# Nanobody interface on a Pleurocapsales phycobilisome protein

## The surface under the binder

The binder covers a mostly greasy patch of helices on its target, edged by loops and by a few charged and polar groups. The target is a phycobilisome protein from Pleurocapsales, possibly one domain of it; phycobilisomes are the light-harvesting antennae of cyanobacteria. The binder is a nanobody. Structures and outcomes alike were computed, by ranking modelled interfaces, and nothing here was measured.

Target sequence: MVVYFDRVKQISSKAYQMQKSTGLDFEECVEILEAIRKEVGDFCFWGANERLYKLILGYRQEGYPPRRAAFKALQDFYCQN

Starting binder: QVQLVESGGGLVQPGGSLRLSCVASGFTVSSYIMNWFRQAPGKEREFVAGVFGNSGSTYYADSVKGRFTVSRDDAKNTVYLQMNSLKPEDTGVYYCKRAGFEPEEYLWGQGTQVTVSS

In silico complex, binder last:
Amino acid sequence: MVVYFDRVKQISSKAYQMQKSTGLDFEECVEILEAIRKEVGDFCFWGANERLYKLILGYRQEGYPPRRAAFKALQDFYCQN
Amino acid sequence: QVQLVESGGGLVQPGGSLRLSCVASGFTVSSYIMNWFRQAPGKEREFVAGVFGNSGSTYYADSVKGRFTVSRDDAKNTVYLQMNSLKPEDTGVYYCKRAGFEPEEYLWGQGTQVTVSS
């Protein structure tokens, strides 16, 4: 229960931050952030930041679905030195 | 103390195979994104392959897709790189890297030499 509640609070806070950064709909930001957390895990998830969100926005503007945009943006982010 | 130790490099003929290992100490590999990079003499390090922490999903540089496979054994806290159909251009020092969103999370291994030559 506590772990689940903490994760929900974490997603909502991050989604608000992402929405302010990208202008994407709040529910879409939640969907994207859940996809990110599923891929990277809780330890890395807290580091998600505006650099990643701008990569995601770029892929969303190219027409990629939310989960695929998240995955491609993660790949681009982690291919850097 | 946290560290990454690569092994399994060597000299191999074109078309051959090698399997690299990266043993992690002081942290759990499944909590991070783990990548392989390589560096040829006089060149910048370049991305090769990676595996996401929670999901275990893998991703590859275009130059190695279909030939290399990255995998992870959580029980041994080890990341592997299976390299098949090796080419001379695959020659270089291969590094295991712990990745994250912040540079403070980054950790590099010492590297292991792979040489593909007739």
């Amino acid at each position: 229960m506590v772990v689940y509640f903490d994760r929900v609070k974490q997603i909502s806070s991050k989604a608000y931050q992402m929405q302010k950064s990208t202008g994407l709909d709040f529910e879409e930001c939640v969907e994207i952030l859940e996809a990110i957390r599923k891929e990277v895990g809780d330890f890395c998830f807290w580091g998600a930041n505006e650099r990643l969100y701008k990569l995601i926005l770029g892929y969303r503007q190219e027409g990629y679905p939310p989960r695929r945009a998240a995955f491609k943006a993660l790949q681009d982010f982690y291919c850097q030195n | 103390q946290v560290q990454l130790v690569e092994s399994g490099g060597g000299l191999v003929q074109p078309g051959g195979s090698l399997r690299l290992s990266c043993v992690a100490s002081g942290f759990t590999v499944s909590s991070y994104i783990m990548n392989w990079f390589r560096q040829a003499p006089g060149k910048e390090r370049e991305f090769v392959a990676g595996v996401f922490g929670n999901s275990g999903s893998t991703y590859y540089a275009d130059s190695v897709k279909g030939r290399f496979t990255v995998s992870r054994d959580d029980a041994k806290n080890t990341v592997y790189l299976q390299m098949n159909s090796l080419k001379p251009e695959d020659t270089g020092v291969y590094y295991c890297k712990r990745a994250g969103f912040e540079p403070e999370e980054y950790l590099w291994g010492q590297g292991t030499q792979v040489t593909v030559s007739s």

Binder residues are numbered straight along the chain shown, not by an antibody scheme.

The greasy part of the target's patch includes Val40, Leu52, Phe71, Leu74, Phe77 and Tyr78. Lys38 and Glu39 lie at one edge, and Asn81 is at the chain's end. In the starting model, the binder's CDR3 residue Phe101 sat among the target's Cys44, Gly47, Ala48, Leu52, Leu74, Phe77 and Tyr78. CDR2 supplied Phe52, against the target's Phe71, Leu74 and Tyr78, while Asn54 and Ser55 paired with the backbone of the target's Glu39. From CDR1, Ile33 lay against the target's Val40, Cys44 and Tyr78, and the side chain of Asn35 hydrogen-bonded to the backbone of Tyr78.

## The CDR2 edge and the centre of the patch

The first design carried S55N in CDR2 and G100T in CDR3. Under these swaps, the interface with the target was predicted to become weaker, so the starting binder remained the running best. Ser55 had held the target's Glu39 through both backbone and side chain, and Gly100 had only grazed the target's Phe77 and Tyr78. Neither replacement was placed reliably. Both are larger than the originals, which may have disturbed a close fit.

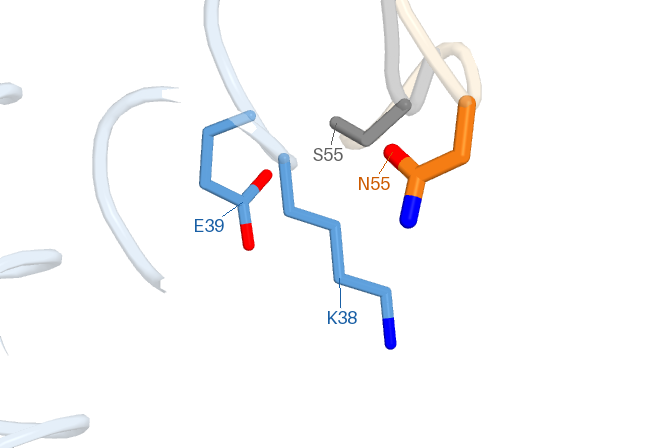
S55N laid onto the earlier design's pose, with the target's Lys38 and Glu39; the old side chain is gray, the new one orange and the target blue. Throughout, dashed lines are the polar contacts of just the one model drawn; a bond that most other predictions lack is treated as absent in the text.

The next design combined I33G, F52I and A99V. Predicted verdict: a large gain, and all three swaps were carried forward. Gly33 kept only a light touch on the target's Tyr78. Ile52 gave up the target's Phe71 but reached Glu39 and Val40, and Val99 stayed against Tyr78. Elsewhere, Phe101 gained the target's Ile36 and Val40, and the binder's Tyr106 gained a hydrogen bond with Asn81. Less bulk at position 33 may have eased the fit, but the gain cannot be divided among the swaps.

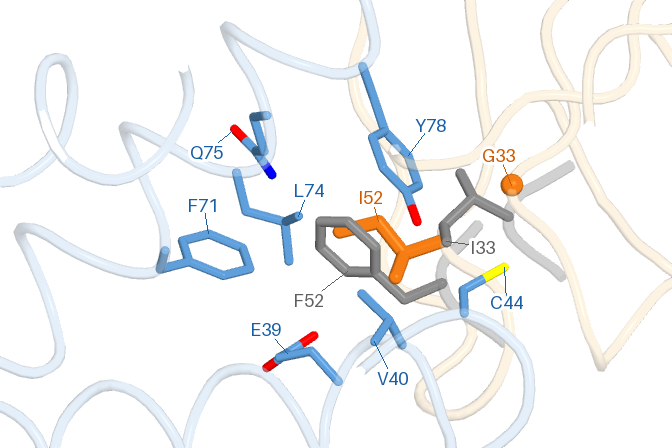
F52I and I33G beside the target's Glu39, Val40, Cys44, Phe71, Leu74, Gln75 and Tyr78.

## CDR3 residue 101 and its neighbors

Next came T58G and F101Y. Carrying them, the binder was expected to attach to the target far less firmly, and neither was kept. Thr58 had hardly met the target, and Gly58 had no steady contact. Tyr101 lost the target's Ile36, Val40, Leu74 and Tyr78, and its backbone hydrogen bond moved from Asn49 to Arg51. The added hydroxyl is a likely poor match for such greasy surroundings.

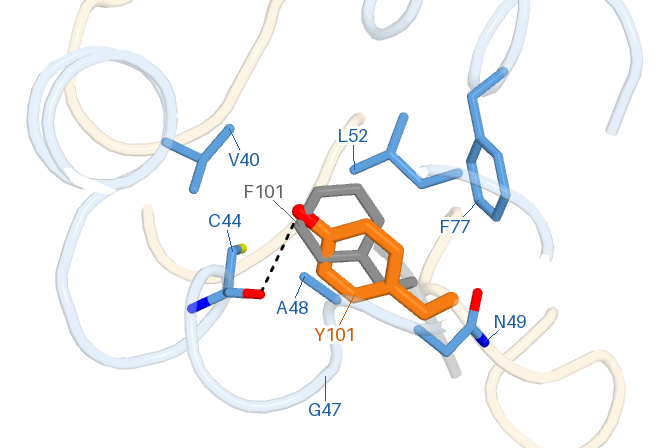
F101Y with the target's Val40, Cys44, Gly47, Ala48, Asn49, Leu52 and Phe77.

Another design paired G33I with I52L. This variant was predicted to bind much less strongly than the running best, which was left unchanged. Gly33 had made only slight contact with the target's Tyr78, whereas Ile52 had touched Glu39, Val40, Leu74 and Tyr78. The model placed neither new side chain dependably. Ile33 brought bulk back to a spot where glycine had been accommodated, a possible source of crowding.

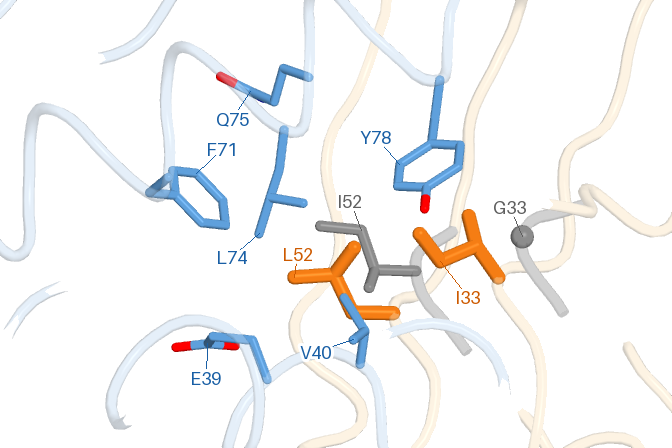
I52L and G33I near the target's Glu39, Val40, Phe71, Leu74, Gln75 and Tyr78.

I52L was then tried with F101L. Introduced into the running best, the pair was predicted to be a setback for binding, and it was dropped. Leu52 kept the target's Glu39 and Tyr78 but lost Val40 and Leu74. Leu101 lost Ile36, Val40, Cys44 and Leu74, though its backbone still bonded to Asn49. Leucine is smaller than phenylalanine and has no ring, so it probably filled the site around position 101 less well.

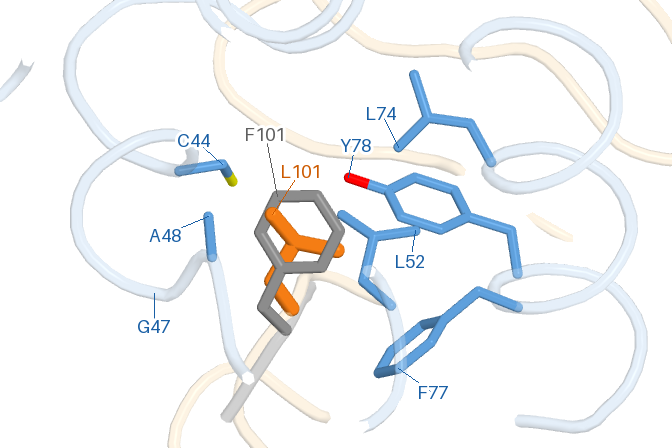
F101L among the target's Cys44, Gly47, Ala48, Leu52, Leu74, Phe77 and Tyr78.

## Where CDR1 meets CDR2 and CDR3

Y32L and G53Y were tested together. Scoring against the target placed the design far below the running best, by prediction, and the swaps went no further. Tyr32 had rested on the target's Cys44; Leu32 turned up against Val40 and Tyr78 instead. Tyr53 found no steady partner, and Asn54 lost its backbone pairing with the target's Glu39. A large side chain in place of Gly53 may have disturbed this part of CDR2.

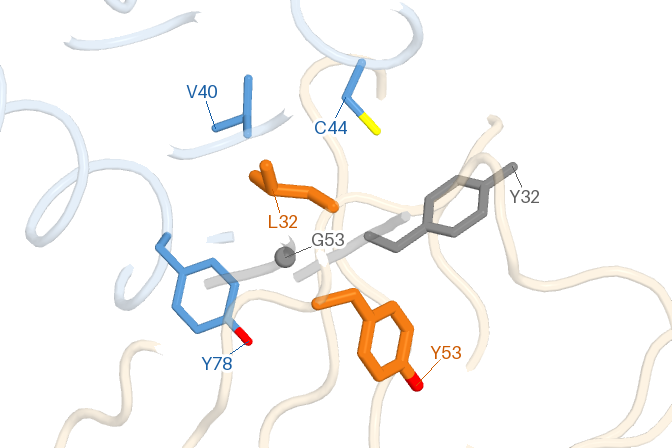
Y32L and G53Y with the target's Val40, Cys44 and Tyr78.

The following design held F101W and Y106E. Under these swaps, the interface was predicted to become far weaker, and the running best stood. Trp101 hydrogen-bonded through its side chain to the backbone of the target's Cys44, but lost Ile36, Val40, Leu74 and Tyr78. Glu106 lost Tyr106's packing and hydrogen bond with the target's Asn81. Tryptophan is larger than phenylalanine and was probably too big to settle in the same way.

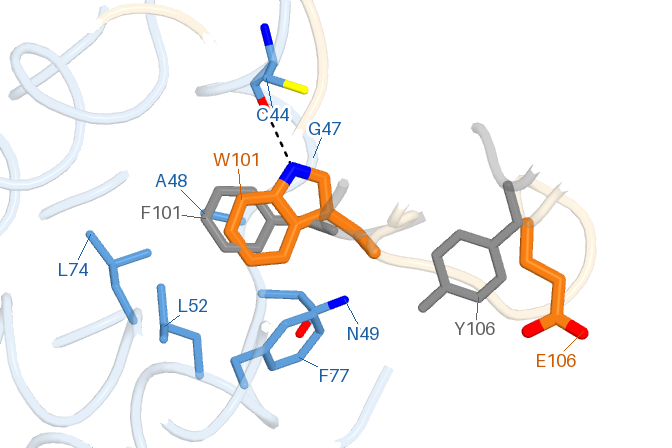
F101W and Y106E near the target's Cys44, Gly47, Ala48, Asn49, Leu52, Leu74 and Phe77.

Three CDR2 swaps followed: I52R, S55W and Y59N. Predicted verdict: a large loss, with nothing carried forward. The originals had offered a greasy contact at Ile52, hydrogen bonds to the target's Glu39 at Ser55, and an aromatic ring against Gln75, Tyr78 and Cys79 at Tyr59. No replacement had a trustworthy position. Arg52 would put a charge beside the target's greasy Val40 and Leu74, a plausible part of the penalty.

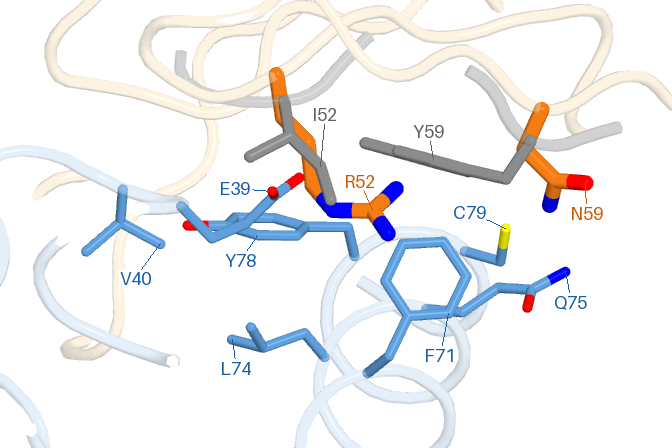
I52R and Y59N around the target's Glu39, Val40, Phe71, Leu74, Gln75, Tyr78 and Cys79.

Y32N and V99S made up the next design. Carrying both, the binder was predicted to attach far less firmly, and the running best was retained. Asn32 only skimmed the target's Cys44, where Tyr32 had rested properly. Ser99 still lay against Tyr78, but Ile52 lost Leu74 and Phe101 lost Ile36. Both swaps exchanged greasy surface for small polar groups, which probably suits this patch poorly.

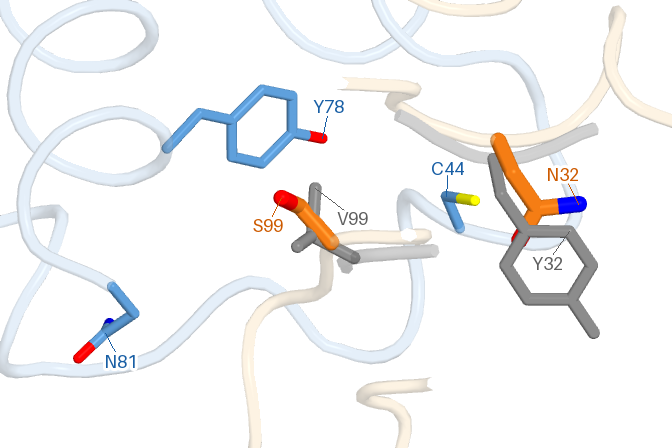
V99S and Y32N beside the target's Cys44, Tyr78 and Asn81.

Then came S31A with F101P. The variant was predicted to bind much more weakly, and it was set aside. Ser31 had touched the target's Phe43, and Phe101 had been the broadest greasy contact in the interface. Neither new residue was modelled reliably. Proline lacks the aromatic ring and restricts the backbone, so it was likely a poor stand-in at 101.

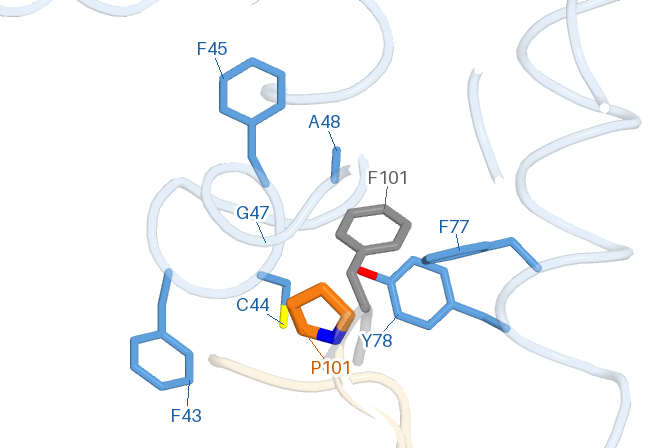
F101P near the target's Phe43, Cys44, Phe45, Gly47, Ala48, Phe77 and Tyr78.

## Position 53 and the outer parts of the loops

G53D was joined by E105D in CDR3. Introduced into the running best, the pair was predicted to be an improvement for binding, and both swaps were kept. Gly53 had only brushed the target's Glu39 and Val40; Asp53 lay against Val40 and Tyr78 and hydrogen-bonded with Tyr78. Position 105 kept the same faint touch on Cys44. Some contacts were lost, including Ser57's hydrogen bond to Glu39. The new polar contact at 53 is the likelier source of the gain, though the swaps were not separated.

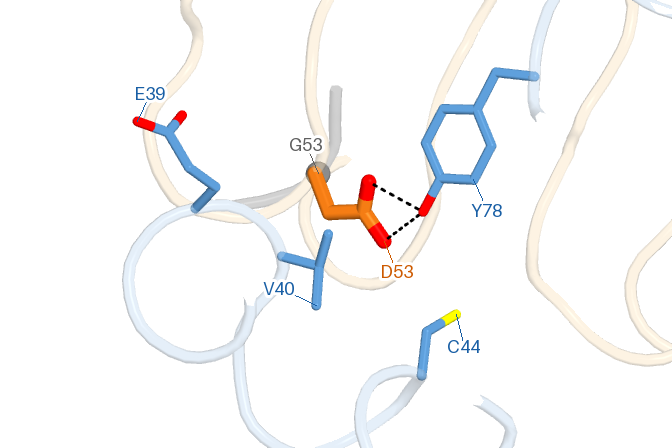
G53D with the target's Glu39, Val40, Cys44 and Tyr78.

I52A and D53G went in together, the second undoing a swap just adopted. Scoring placed this design far below the running best, again a prediction, so Ile52 and Asp53 stayed. Ile52 had been touching the target's Glu39, Leu74 and Tyr78. The model was unsure of both new residues. Alanine offers much less greasy surface than isoleucine, and Gly53 cannot supply aspartate's side-chain hydrogen bond.

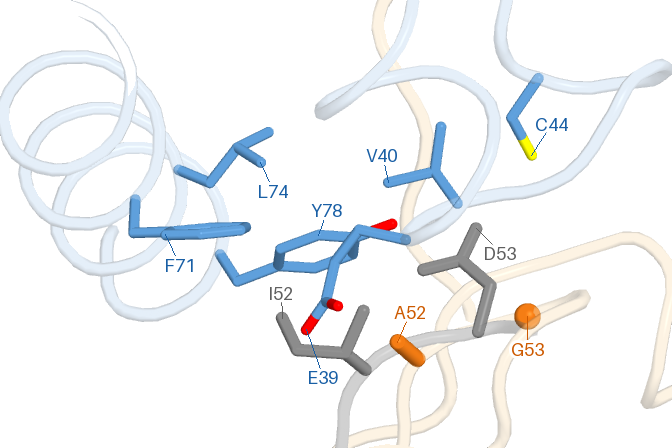
I52A and D53G by the target's Glu39, Val40, Cys44, Phe71, Leu74 and Tyr78.

The next swaps were Y32M, N54L and G100R, one in each CDR. Under them, the interface was predicted to become far weaker, and none was adopted. Tyr32 had rested on the target's Phe43 and Cys44. Asn54 had reached the backbone of Lys38 with its side chain and paired with Glu39 through its own backbone. All three replacements were poorly placed. Leu54 cannot make the side-chain hydrogen bond, one probable cost among several.

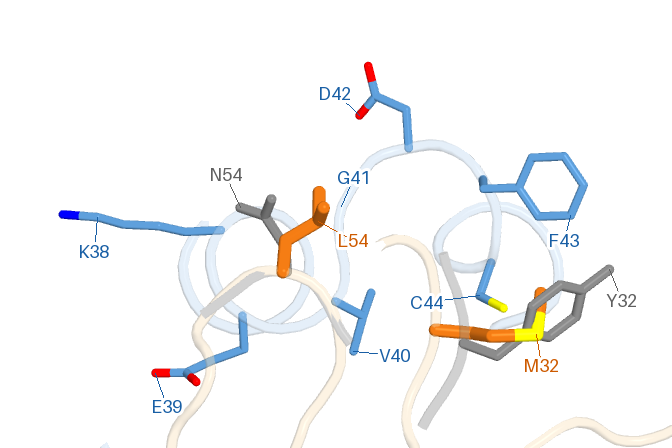
N54L and Y32M laid onto the earlier design's pose, with the target's Lys38, Glu39, Val40, Gly41, Asp42, Phe43 and Cys44.

S31R, G33R and Y106T formed another design. Predicted verdict: a large loss, and the running best did not change. Ser31 had met the target's Phe43, while Gly33 and Tyr106 had made only light contacts. The new side chains had no dependable positions. Arg33 brought both bulk and charge to a glycine site close to Tyr78, which may have been hard to accommodate.

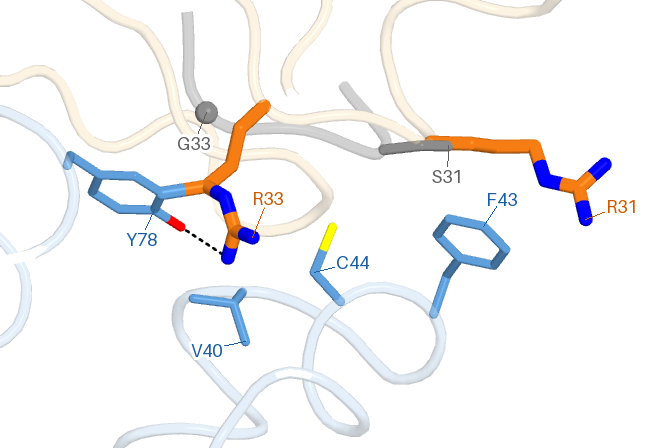
G33R and S31R around the target's Val40, Phe43, Cys44 and Tyr78.

D53F was tried alongside D105Y. Carrying them, the binder was expected to attach far less firmly, so both aspartates remained. Phe53 cannot replace the hydrogen bond between Asp53 and the target's Tyr78, a likely contributor. Asp105 had merely brushed Cys44, and neither aromatic replacement was placed with any certainty.

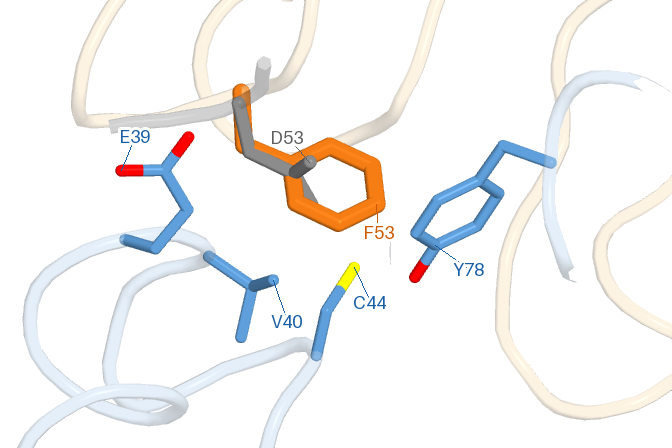
D53F beside the target's Glu39, Val40, Cys44 and Tyr78.

I52L returned, now with G100A. The variant was predicted to bind less strongly, and neither swap was accepted. Leu52 touched the same target residues as Ile52, namely Glu39, Leu74 and Tyr78, and Ala100 kept glycine's faint contacts. Away from the swaps, the binder's Glu102 lost the target's Gly47. The contacts do not fully explain the loss; a difference in side-chain shape at 52 is one possibility.

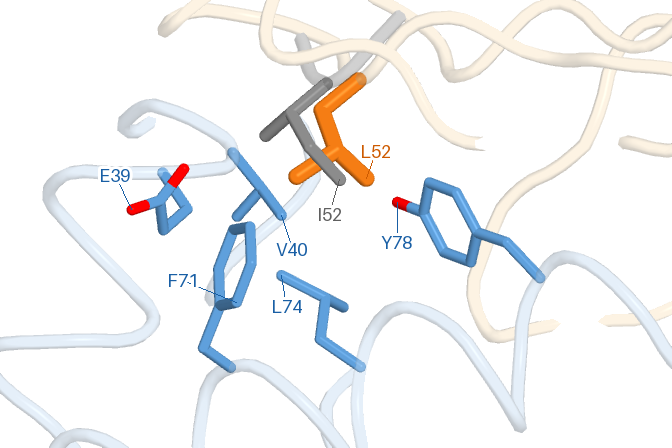
I52L with the target's Glu39, Val40, Phe71, Leu74 and Tyr78.

Y32L was next combined with Y59T. Introduced together, they were predicted to be a severe setback for binding, and both tyrosines stayed. Tyr32 had covered the target's Phe43 and Cys44, and Tyr59 had covered Gln75 and Cys79. Neither replacement was modelled clearly. Each swap removed an aromatic ring, so lost contact surface is a reasonable inference.

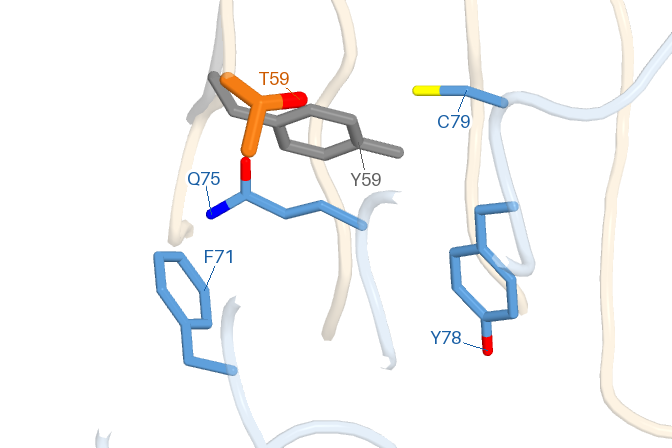
Y59T laid onto the earlier design's pose, near the target's Phe71, Gln75, Tyr78 and Cys79.

S31W and N54K came as a pair. Scoring placed the design above the running best, by prediction, and both swaps were adopted. Trp31 lay against the target's Phe43, as Ser31 had, but with a far larger aromatic surface. Lys54 kept the backbone pairing with Glu39 and the contacts with Val40 and Gly41, while losing asparagine's side-chain bond to the backbone of Lys38. Lysine's positive charge near Glu39 may also help, though no direct salt bridge was modelled.

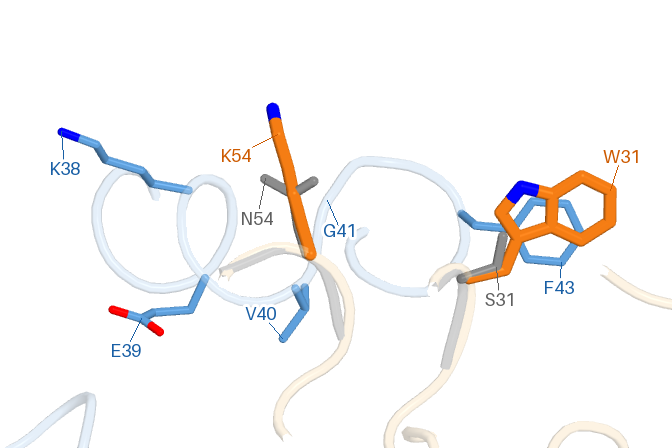
N54K and S31W with the target's Lys38, Glu39, Val40, Gly41 and Phe43.

This last design was the overall best, predicted to be far better than the start. It carried S31W, I33G, F52I, G53D, N54K, A99V and E105D.

Final binder: QVQLVESGGGLVQPGGSLRLSCVASGFTVSWYGMNWFRQAPGKEREFVAGVIDKSGSTYYADSVKGRFTVSRDDAKNTVYLQMNSLKPEDTGVYYCKRVGFEPEDYLWGQGTQVTVSS

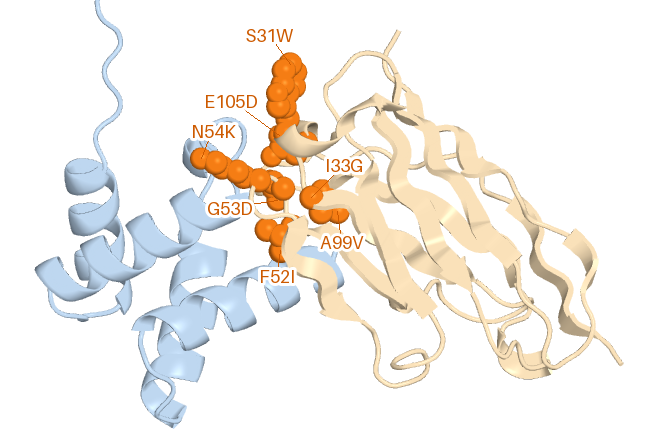
The whole final complex, with the target in pale blue, the binder in pale orange and the side chains that differ from the start as orange spheres.

## What this target wants from a binder

The predictions favor a phenylalanine at position 101, set among the target's greasy residues from Val40 to Tyr78. Tyrosine, tryptophan, leucine and proline there all fell short, though always alongside another swap. Position 52 favors isoleucine: leucine lost ground in every pairing tried, and alanine and arginine came in designs that fared far worse. Valine at 99 belonged to a winning combination, while serine appeared in a losing one.

Near CDR1, the predictions favor tyrosine at 32, glycine at 33 and a broad aromatic at 31 to meet the target's Phe43. Position 59 also favors tyrosine. At the polar edge, they favor aspartate at 53 to bond with the target's Tyr78, serine at 55 to hold Glu39, and lysine at 54, whose benefit was not separated from that of Trp31. Glycine at 100 looks safest, since every larger residue tried there came in a losing design.

What to avoid, on these predictions, is bulk at 33 or 100, charge at 52, and the loss of aromatic rings at 32, 59 or 101. Most swaps were tested in company, so these are preferences to test one at a time, not settled rules.